A tryptophan on a β-strand marked the centre of this site on bacterial 3-dehydroquinate dehydratase, with helices on either side. The binder was a nanobody, and both chains are numbered sequentially, without an antibody scheme.

Target sequence: MTTAPRILVINGPNLNMLGTREPEVYGYDTLDDIETRCRAVTDDAGAVLDWMQSNSEAVILDTIHQAVGNADWIVINAAALTHTSVAVRDALAMFNGGKIEVHLSNTHTREAFRQTSMISPVANGVVMGFGAMSYIMAIRGILEMARETETHG

Starting nanobody: QVQLVESGGGLVQAGGSLRLSCAASGRTFFFHRMGWFRQAPGKEREFVAAISFIEDSTYYADSVKGRFTISRDNAKNTVYLQMNSLKPEDTAVYYCAASRSLSQLRGKFKGAYWGQGTQVTVSS

In silico complex, binder last:
Amino acid sequence: MTTAPRILVINGPNLNMLGTREPEVYGYDTLDDIETRCRAVTDDAGAVLDWMQSNSEAVILDTIHQAVGNADWIVINAAALTHTSVAVRDALAMFNGGKIEVHLSNTHTREAFRQTSMISPVANGVVMGFGAMSYIMAIRGILEMARETETHG
Amino acid sequence: QVQLVESGGGLVQAGGSLRLSCAASGRTFFFHRMGWFRQAPGKEREFVAAISFIEDSTYYADSVKGRFTISRDNAKNTVYLQMNSLKPEDTAVYYCAASRSLSQLRGKFKGAYWGQGTQVTVSS
């Protein structure tokens, strides 16, 4: 039927505080600003965007479980859970669609404990270091891949 | 496709009560929030109440706190707005909304689907 992808964006702990916390590291965009930009991109393409943020690992896990069979792609900035959560990793491994890990900063320029990701081994790709544009690049990449499949398929 | 159908509006005397219902049909997965907005003639649409399905929490505009209660029935994909102690100022078209966003901006629904509205008229 439709080829427009269903994209779920998951934002982990503390990302609700973007725009006031460490702007030299994370930029000045609020999470609301980023969502607005992402939704403009998906609306323009006729794609479905679901967007969430939670400080609760359990809420994030439940969201991933609900995405099975209902979303085509997960774009995830798991924040601190990226570096610590086997539970989030295992939930993502159960998801039957594509997965892109994103970060506002380049985590390899940060503390050693941020340089290991539980998520990247189960993700199709990683986009980091571009601030809000990390999300946009991930979403536009998904949309471009869907368009190429439609064109060549 | 998501369709929202409001019901329960009508004419009521000041001090009275009404219960609005909003039934959601179609693809309802990932409805993070549902809620109610209202628009009086010549005014902007304003937030009334919302319920978050994932956070299991409720939010109210200051003008209705203590008088209005939002609730849900997940089995029926239905959200209710119980409106008590109604005032003439509550007269408006009431719109149900469902949002595909769980953001921290509780009074704003991004990516929302909207119902066609139901009229509530409170006579003095």
């Amino acid at each position: 039927m439709t080829t427009a992808p269903r994209i779920l964006v998951i934002n982990g702990p503390n990302l609700n505080m973007l725009g006031t916390r460490e702007p030299e590291v994370y930029g000045y965009d609020t999470l609301d600003d980023i969502e607005t930009r992402c939704r403009a991109v998906t609306d323009d393409a006729g794609a479905v965007l679901d967007w969430m943020q939670s400080n609760s690992e359990a809420v994030i896990l439940d969201t991933i479980h609900q995405a099975v069979g209902n979303a085509d792609w997960i774009v995830i900035n798991a924040a601190a859970l990226t570096h610590t959560s086997v539970a989030v990793r295992d939930a993502l491994a159960m998801f039957n669609g594509g997965k892109i890990e994103v970060h506002l900063s380049n985590t390899h320029t940060r503390e050693a404990f941020r340089q290991t990701s539980m998520i990247s081994p189960v993700a199709n790709g990683v986009v980091m270091g571009f601030g809000a544009m990390s999300y946009i690049m991930a979403i536009r990449g998904i949309l471009e891949m869907a368009r190429e499949t439609e064109t060549h398929g | 496709q998501v369709q929202l159908v409001e019901s329960g509006g009508g004419l009521v005397q000041a001090g009275g009560s009404l219960r609005l219902s909003c039934a959601a049909s179609g693809r309802t997965f990932f409805f993070h929030r549902m809620g109610w907005f209202r628009q009086a003639p010549g005014k902007e649409r304003e937030f009334v109440a919302a319920i978050s399905f994932i956070e299991d929490s409720t939010y109210y505009a200051d003008s209705v706190k203590g008088r209005f209660t939002i609730s849900r029935d997940n089995a029926k994909n239905t959200v209710y707005l119980q409106m008590n102690s109604l005032k003439p100022e509550d007269t408006a078209v009431y719109y149900c909304a469902a949002s595909r966003s769980l953001s921290q901006l509780r009074g704003k629904f991004k990516g929302a689907y909207w119902g066609q509205g139901t009229q509530v008229t409170v006579s003095s």

Every structure and outcome here was computed, and none was measured in a laboratory.

At the start, the nanobody's CDR3 paired backbone to backbone with that tryptophan, W51, and reached the target's acidic D32, E35 and D50. In CDR1, F29 and F30 lay against the target around Q66 and N70.

The first candidate, S101->V in CDR3, gave a predicted loss of affinity. Serine had hydrogen-bonded to the target's E35, which valine's side chain cannot do. The variant could not be placed reliably, so the missing hydroxyl was only a likely cause.

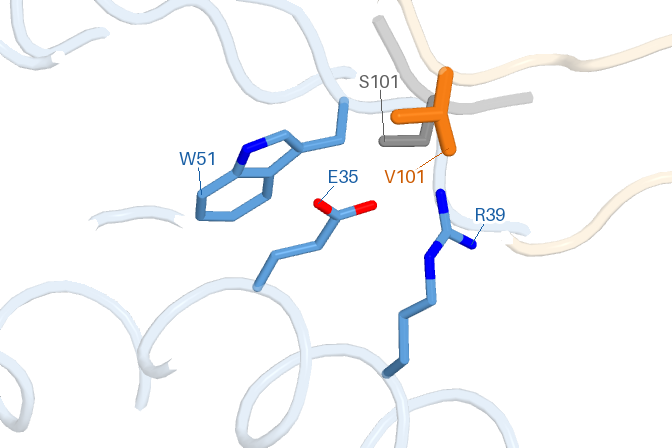
S101->V near target E35, R39 and W51, with the old side chain gray, the new one orange and target residues blue. In every panel, a dashed line is a polar contact in that particular model; the text counts only contacts that most of the models share.

The R100->Y variant, also in CDR3, underperformed the working design in predicted binding. Arginine had formed a salt bridge with the target's D50, rested against V48 and D50, and paired its backbone with W51. Tyrosine lacks the charge and flexibility that may have suited this spot, and no dependable pose emerged.

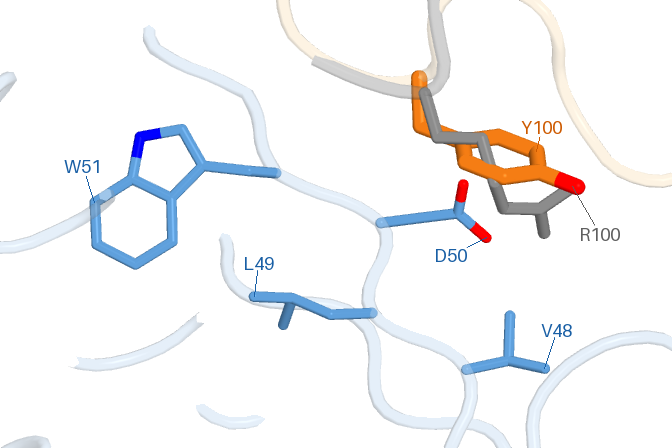
R100->Y laid onto the earlier pose, beside target V48, D50 and W51.

Swapped into CDR1, H32->F boosted predicted binding. Histidine had only grazed the target's D50, W51 and M52, whereas phenylalanine settled against M52 and T63. A nonpolar ring probably suited the methionine better, although the binder's F30 lost its contact with D50. F32 entered the working design.

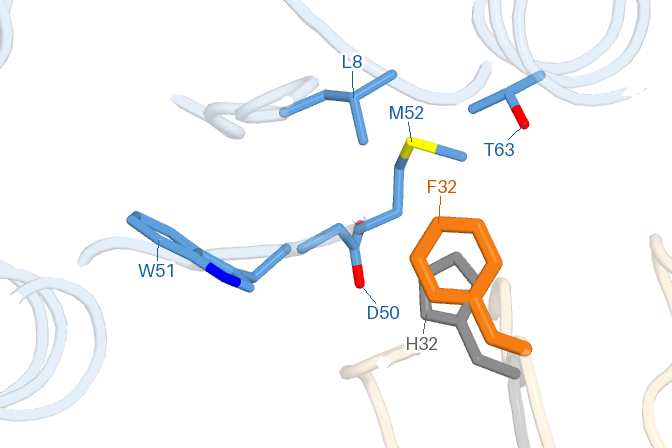
H32->F among target L8, D50, W51, M52 and T63.

For K110->E in CDR3, the computed verdict was far worse. Lysine had made a salt bridge with the target's D32, hydrogen-bonded to the D32 backbone and to T36, and leaned on E35. The variant's position was uncertain, but a negative charge beside two carboxylates would be expected to repel them.

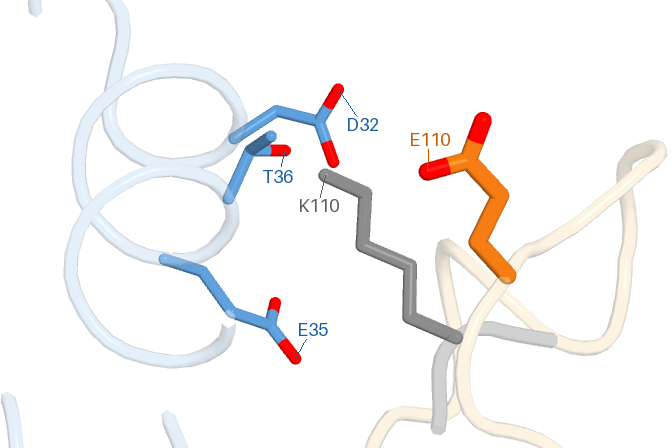
K110->E laid onto the earlier pose, facing target D32, E35 and T36.

With F32->W, the interface was predicted to bind about the same. The binder's ring gave up packing on M52 and T63 for a hydrogen bond to the target's D50. The binder's R27 and T28 gained hydrogen bonds to N70 and Q66, and the salt bridge with D50 passed from R100 to R27. These exchanges apparently balanced, and F32 stayed.

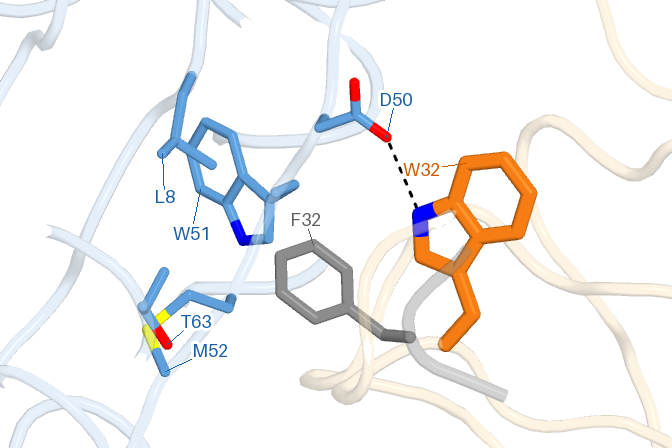
F32->W among target L8, D50, W51, M52 and T63.

Combining E55->I in CDR2 with L102->W in CDR3 brought a predicted drop in affinity. Glutamate had touched the target's V59, while leucine had packed against M52 and paired its backbone with W51 and Q53. Tryptophan may have crowded that pairing, but the pose was unresolved and neither mutation was tested alone.

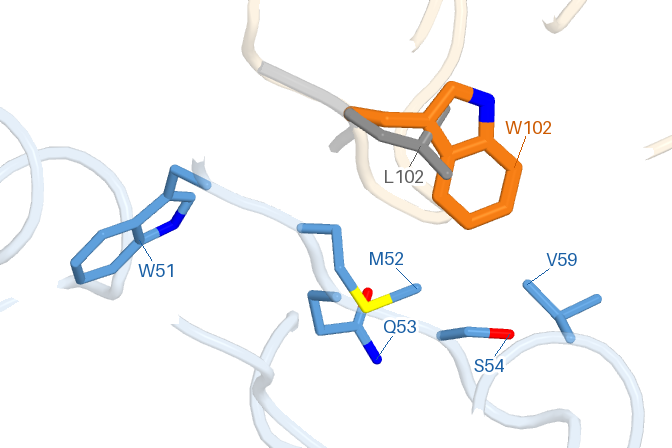
L102->W near target W51, M52, Q53 and V59.

In predicted binding, the F32->Y candidate fell far below the working design. Phenylalanine had rested on the target's M52 and T63, and adding one hydroxyl left no trustworthy placement. That hydroxyl may have lacked room or a partner, though the contacts did not explain why the larger tryptophan was tolerated.

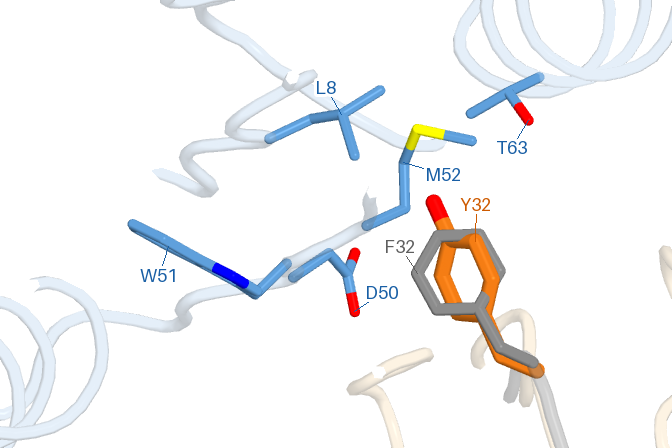
F32->Y among target L8, D50, W51, M52 and T63.

Tried again, now alongside F32, R100->Y severely impaired predicted binding. The mutation once more removed the arginine that engaged the target's V48, D50 and W51, and the nanobody again found no secure position.

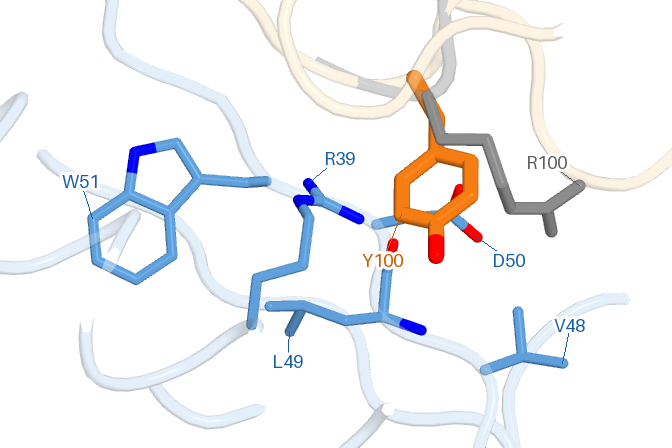
R100->Y laid onto the earlier pose, near target R39, V48, D50 and W51.

The prediction for S101->L was much worse binding. Like valine, leucine could not replace serine's hydrogen bond to the target's E35, and it added nonpolar bulk beside a charged group. Its own contacts could not be established.

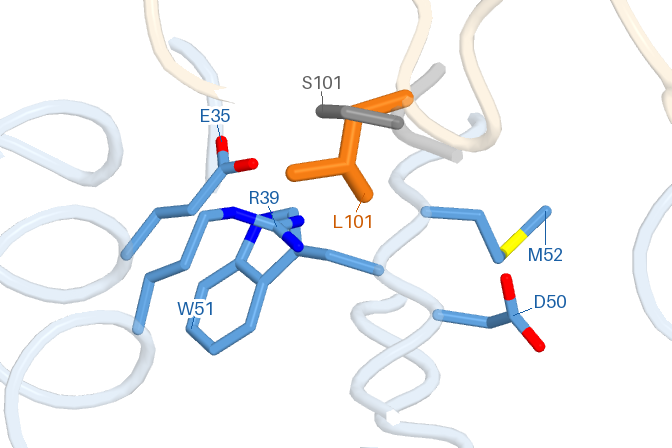
S101->L laid onto the earlier pose, near target E35, R39 and W51.

With R100->F and L102->W together, the interface was modelled to bind far worse. Both original residues had paired their backbones with the target's W51, and arginine had also bridged to D50. Two large rings may have disturbed this arrangement, but no convincing pose formed, and the blame could not be divided.

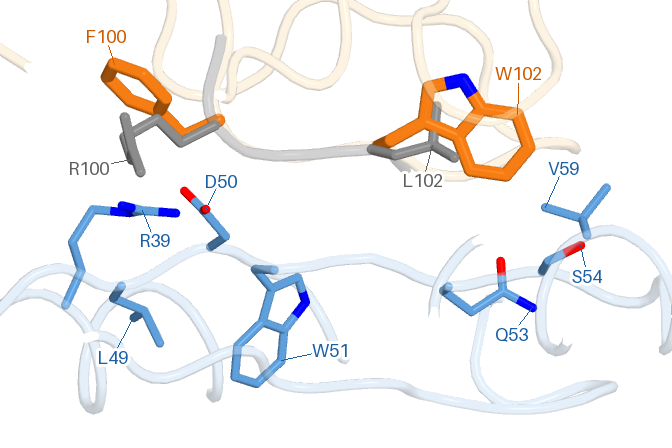
R100->F and L102->W along target D50, W51 and Q53.

S101->H produced a large predicted loss of affinity and an uncertain placement. Histidine can donate a hydrogen bond, so it might in principle have kept serine's link to the target's E35. Taken with valine and leucine, it suggested that small size mattered here, perhaps along with the hydroxyl.

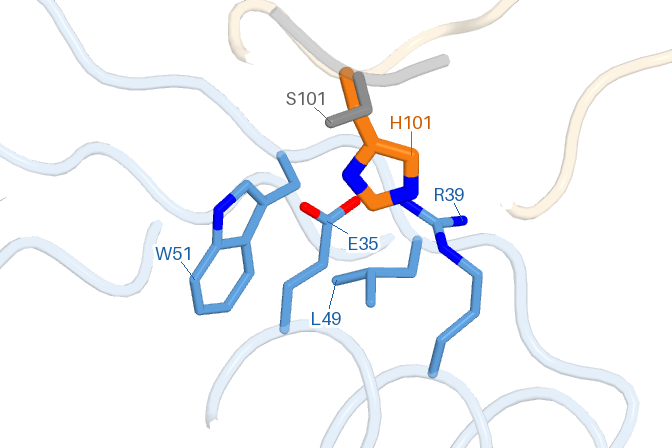
S101->H laid onto the earlier pose, near target E35, R39 and W51.

The candidate carrying F30->S in CDR1 and R100->Y was predicted to underperform the working design badly. It removed a ring from the target's Q66 and a positive charge from beside D50, and no reliable complex resulted. Since R100->Y had already fared poorly alone, this said little about the binder's position 30.

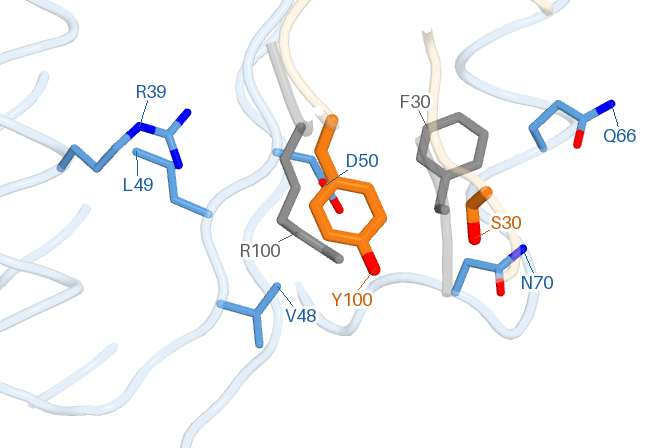
F30->S and R100->Y laid onto the earlier pose, near target D50, Q66 and N70.

Introduced together, L102->T and K110->R improved predicted binding. Threonine kept leucine's backbone pairing with the target's W51 and its contact with M52, and still hydrogen-bonded to the Q53 backbone. Arginine kept lysine's hydrogen bonds to D32 and T36 but moved the salt bridge from D32 to E35. The binder's F30 also regained L8, D50 and N70.

Threonine generally suits strand geometry, and arginine offers several donors to an acidic surface, so either could have helped. Both joined the working design.

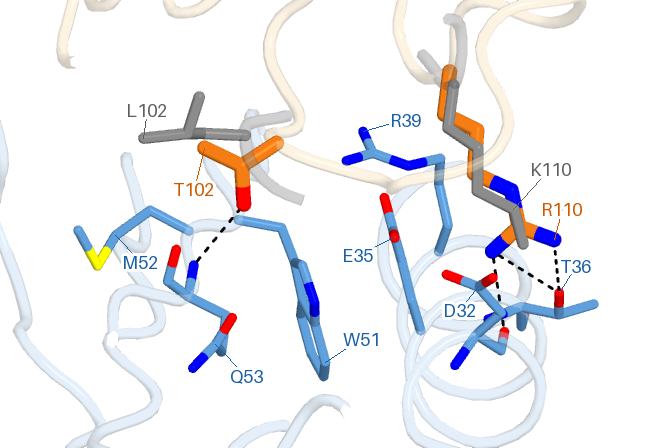
L102->T and K110->R near target D32, E35, T36, W51, M52 and Q53.

For the CDR3 pair T102->R and S103->V, the computed outcome was far worse. Arginine reached the target's D32 with a salt bridge and lay against W51, but threonine's backbone hydrogen bonds to the strand disappeared. Valine lost serine's hydrogen bond to D32 and made no lasting contact. The nanobody shifted, with its F31 replacing F30 against L8 and D50. The new salt bridge apparently could not make up for the lost hydrogen bonds.

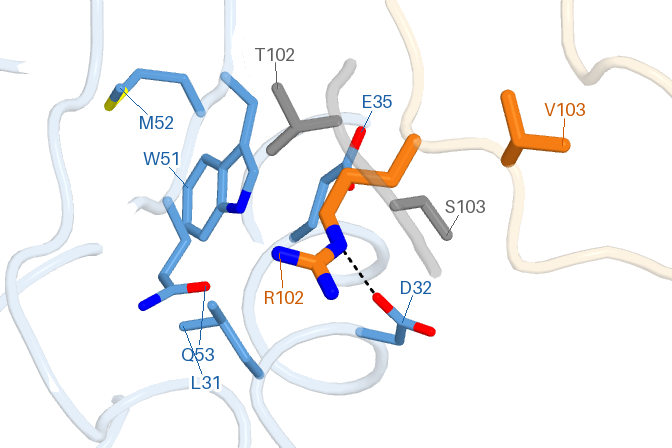
T102->R and S103->V near target D32, E35, W51 and Q53.

Revisited alongside T102 and R110, F32->W was predicted to bind better. Tryptophan again exchanged packing on the target's M52 and T63 for a hydrogen bond to D50. The binder's R27 gained a salt bridge with D50 and contacts with N70, while F30 lost packing on L8, D50 and Q66. The mutation had earlier been neutral, so its value seemed to depend on the rest of the design, though the contacts did not show why. It was kept.

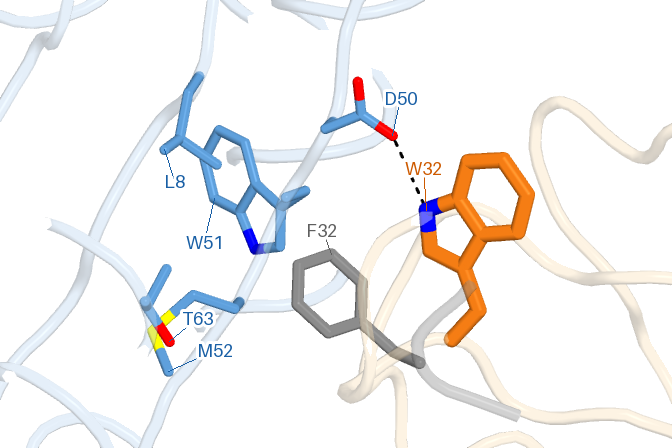
F32->W among target L8, D50, W51, M52 and T63.

That candidate was the best overall, differing from the start by H32->W, L102->T and K110->R. Its predicted binding was far better than the starting nanobody's, with moderate confidence in the modelled interface.

Final nanobody: QVQLVESGGGLVQAGGSLRLSCAASGRTFFFWRMGWFRQAPGKEREFVAAISFIEDSTYYADSVKGRFTISRDNAKNTVYLQMNSLKPEDTAVYYCAASRSTSQLRGKFRGAYWGQGTQVTVSS

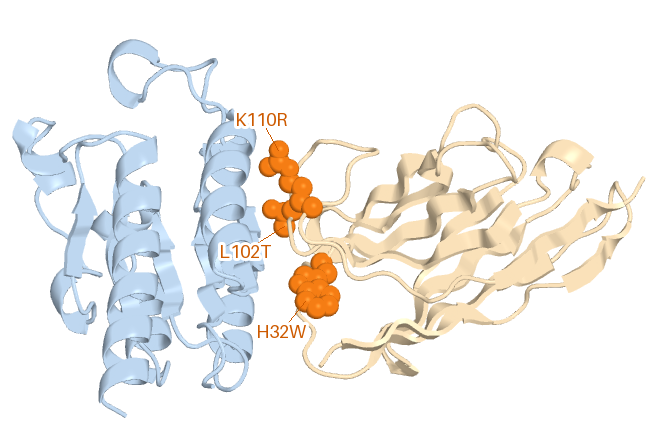
The final complex, with the target pale blue, the binder pale orange and the changed side chains as orange spheres.

The predictions favored a CDR3 whose positions 100 and 102 paired with the target's strand at W51. Arginine was preferred at 100, even though its salt bridge with D50 was absent from the final model, and threonine or leucine fitted at 102. The target's acidic helix called for a small serine at binder position 101 and a positive side chain at 110, with S103 adding a hydrogen bond to D32.

In CDR1, the favored design spread F29, F30 and F31 over the target from L8 and M52 to the helix bearing T63 and Q66. Binder position 32 took phenylalanine against M52 or tryptophan bonded to D50, which R27 also engaged. The predictions argued against tyrosine at 32, aromatic rings at 100, larger residues at 101 and negative charge at 110. Bulky residues at 102 also looked unfavorable, although they were tested only alongside other mutations.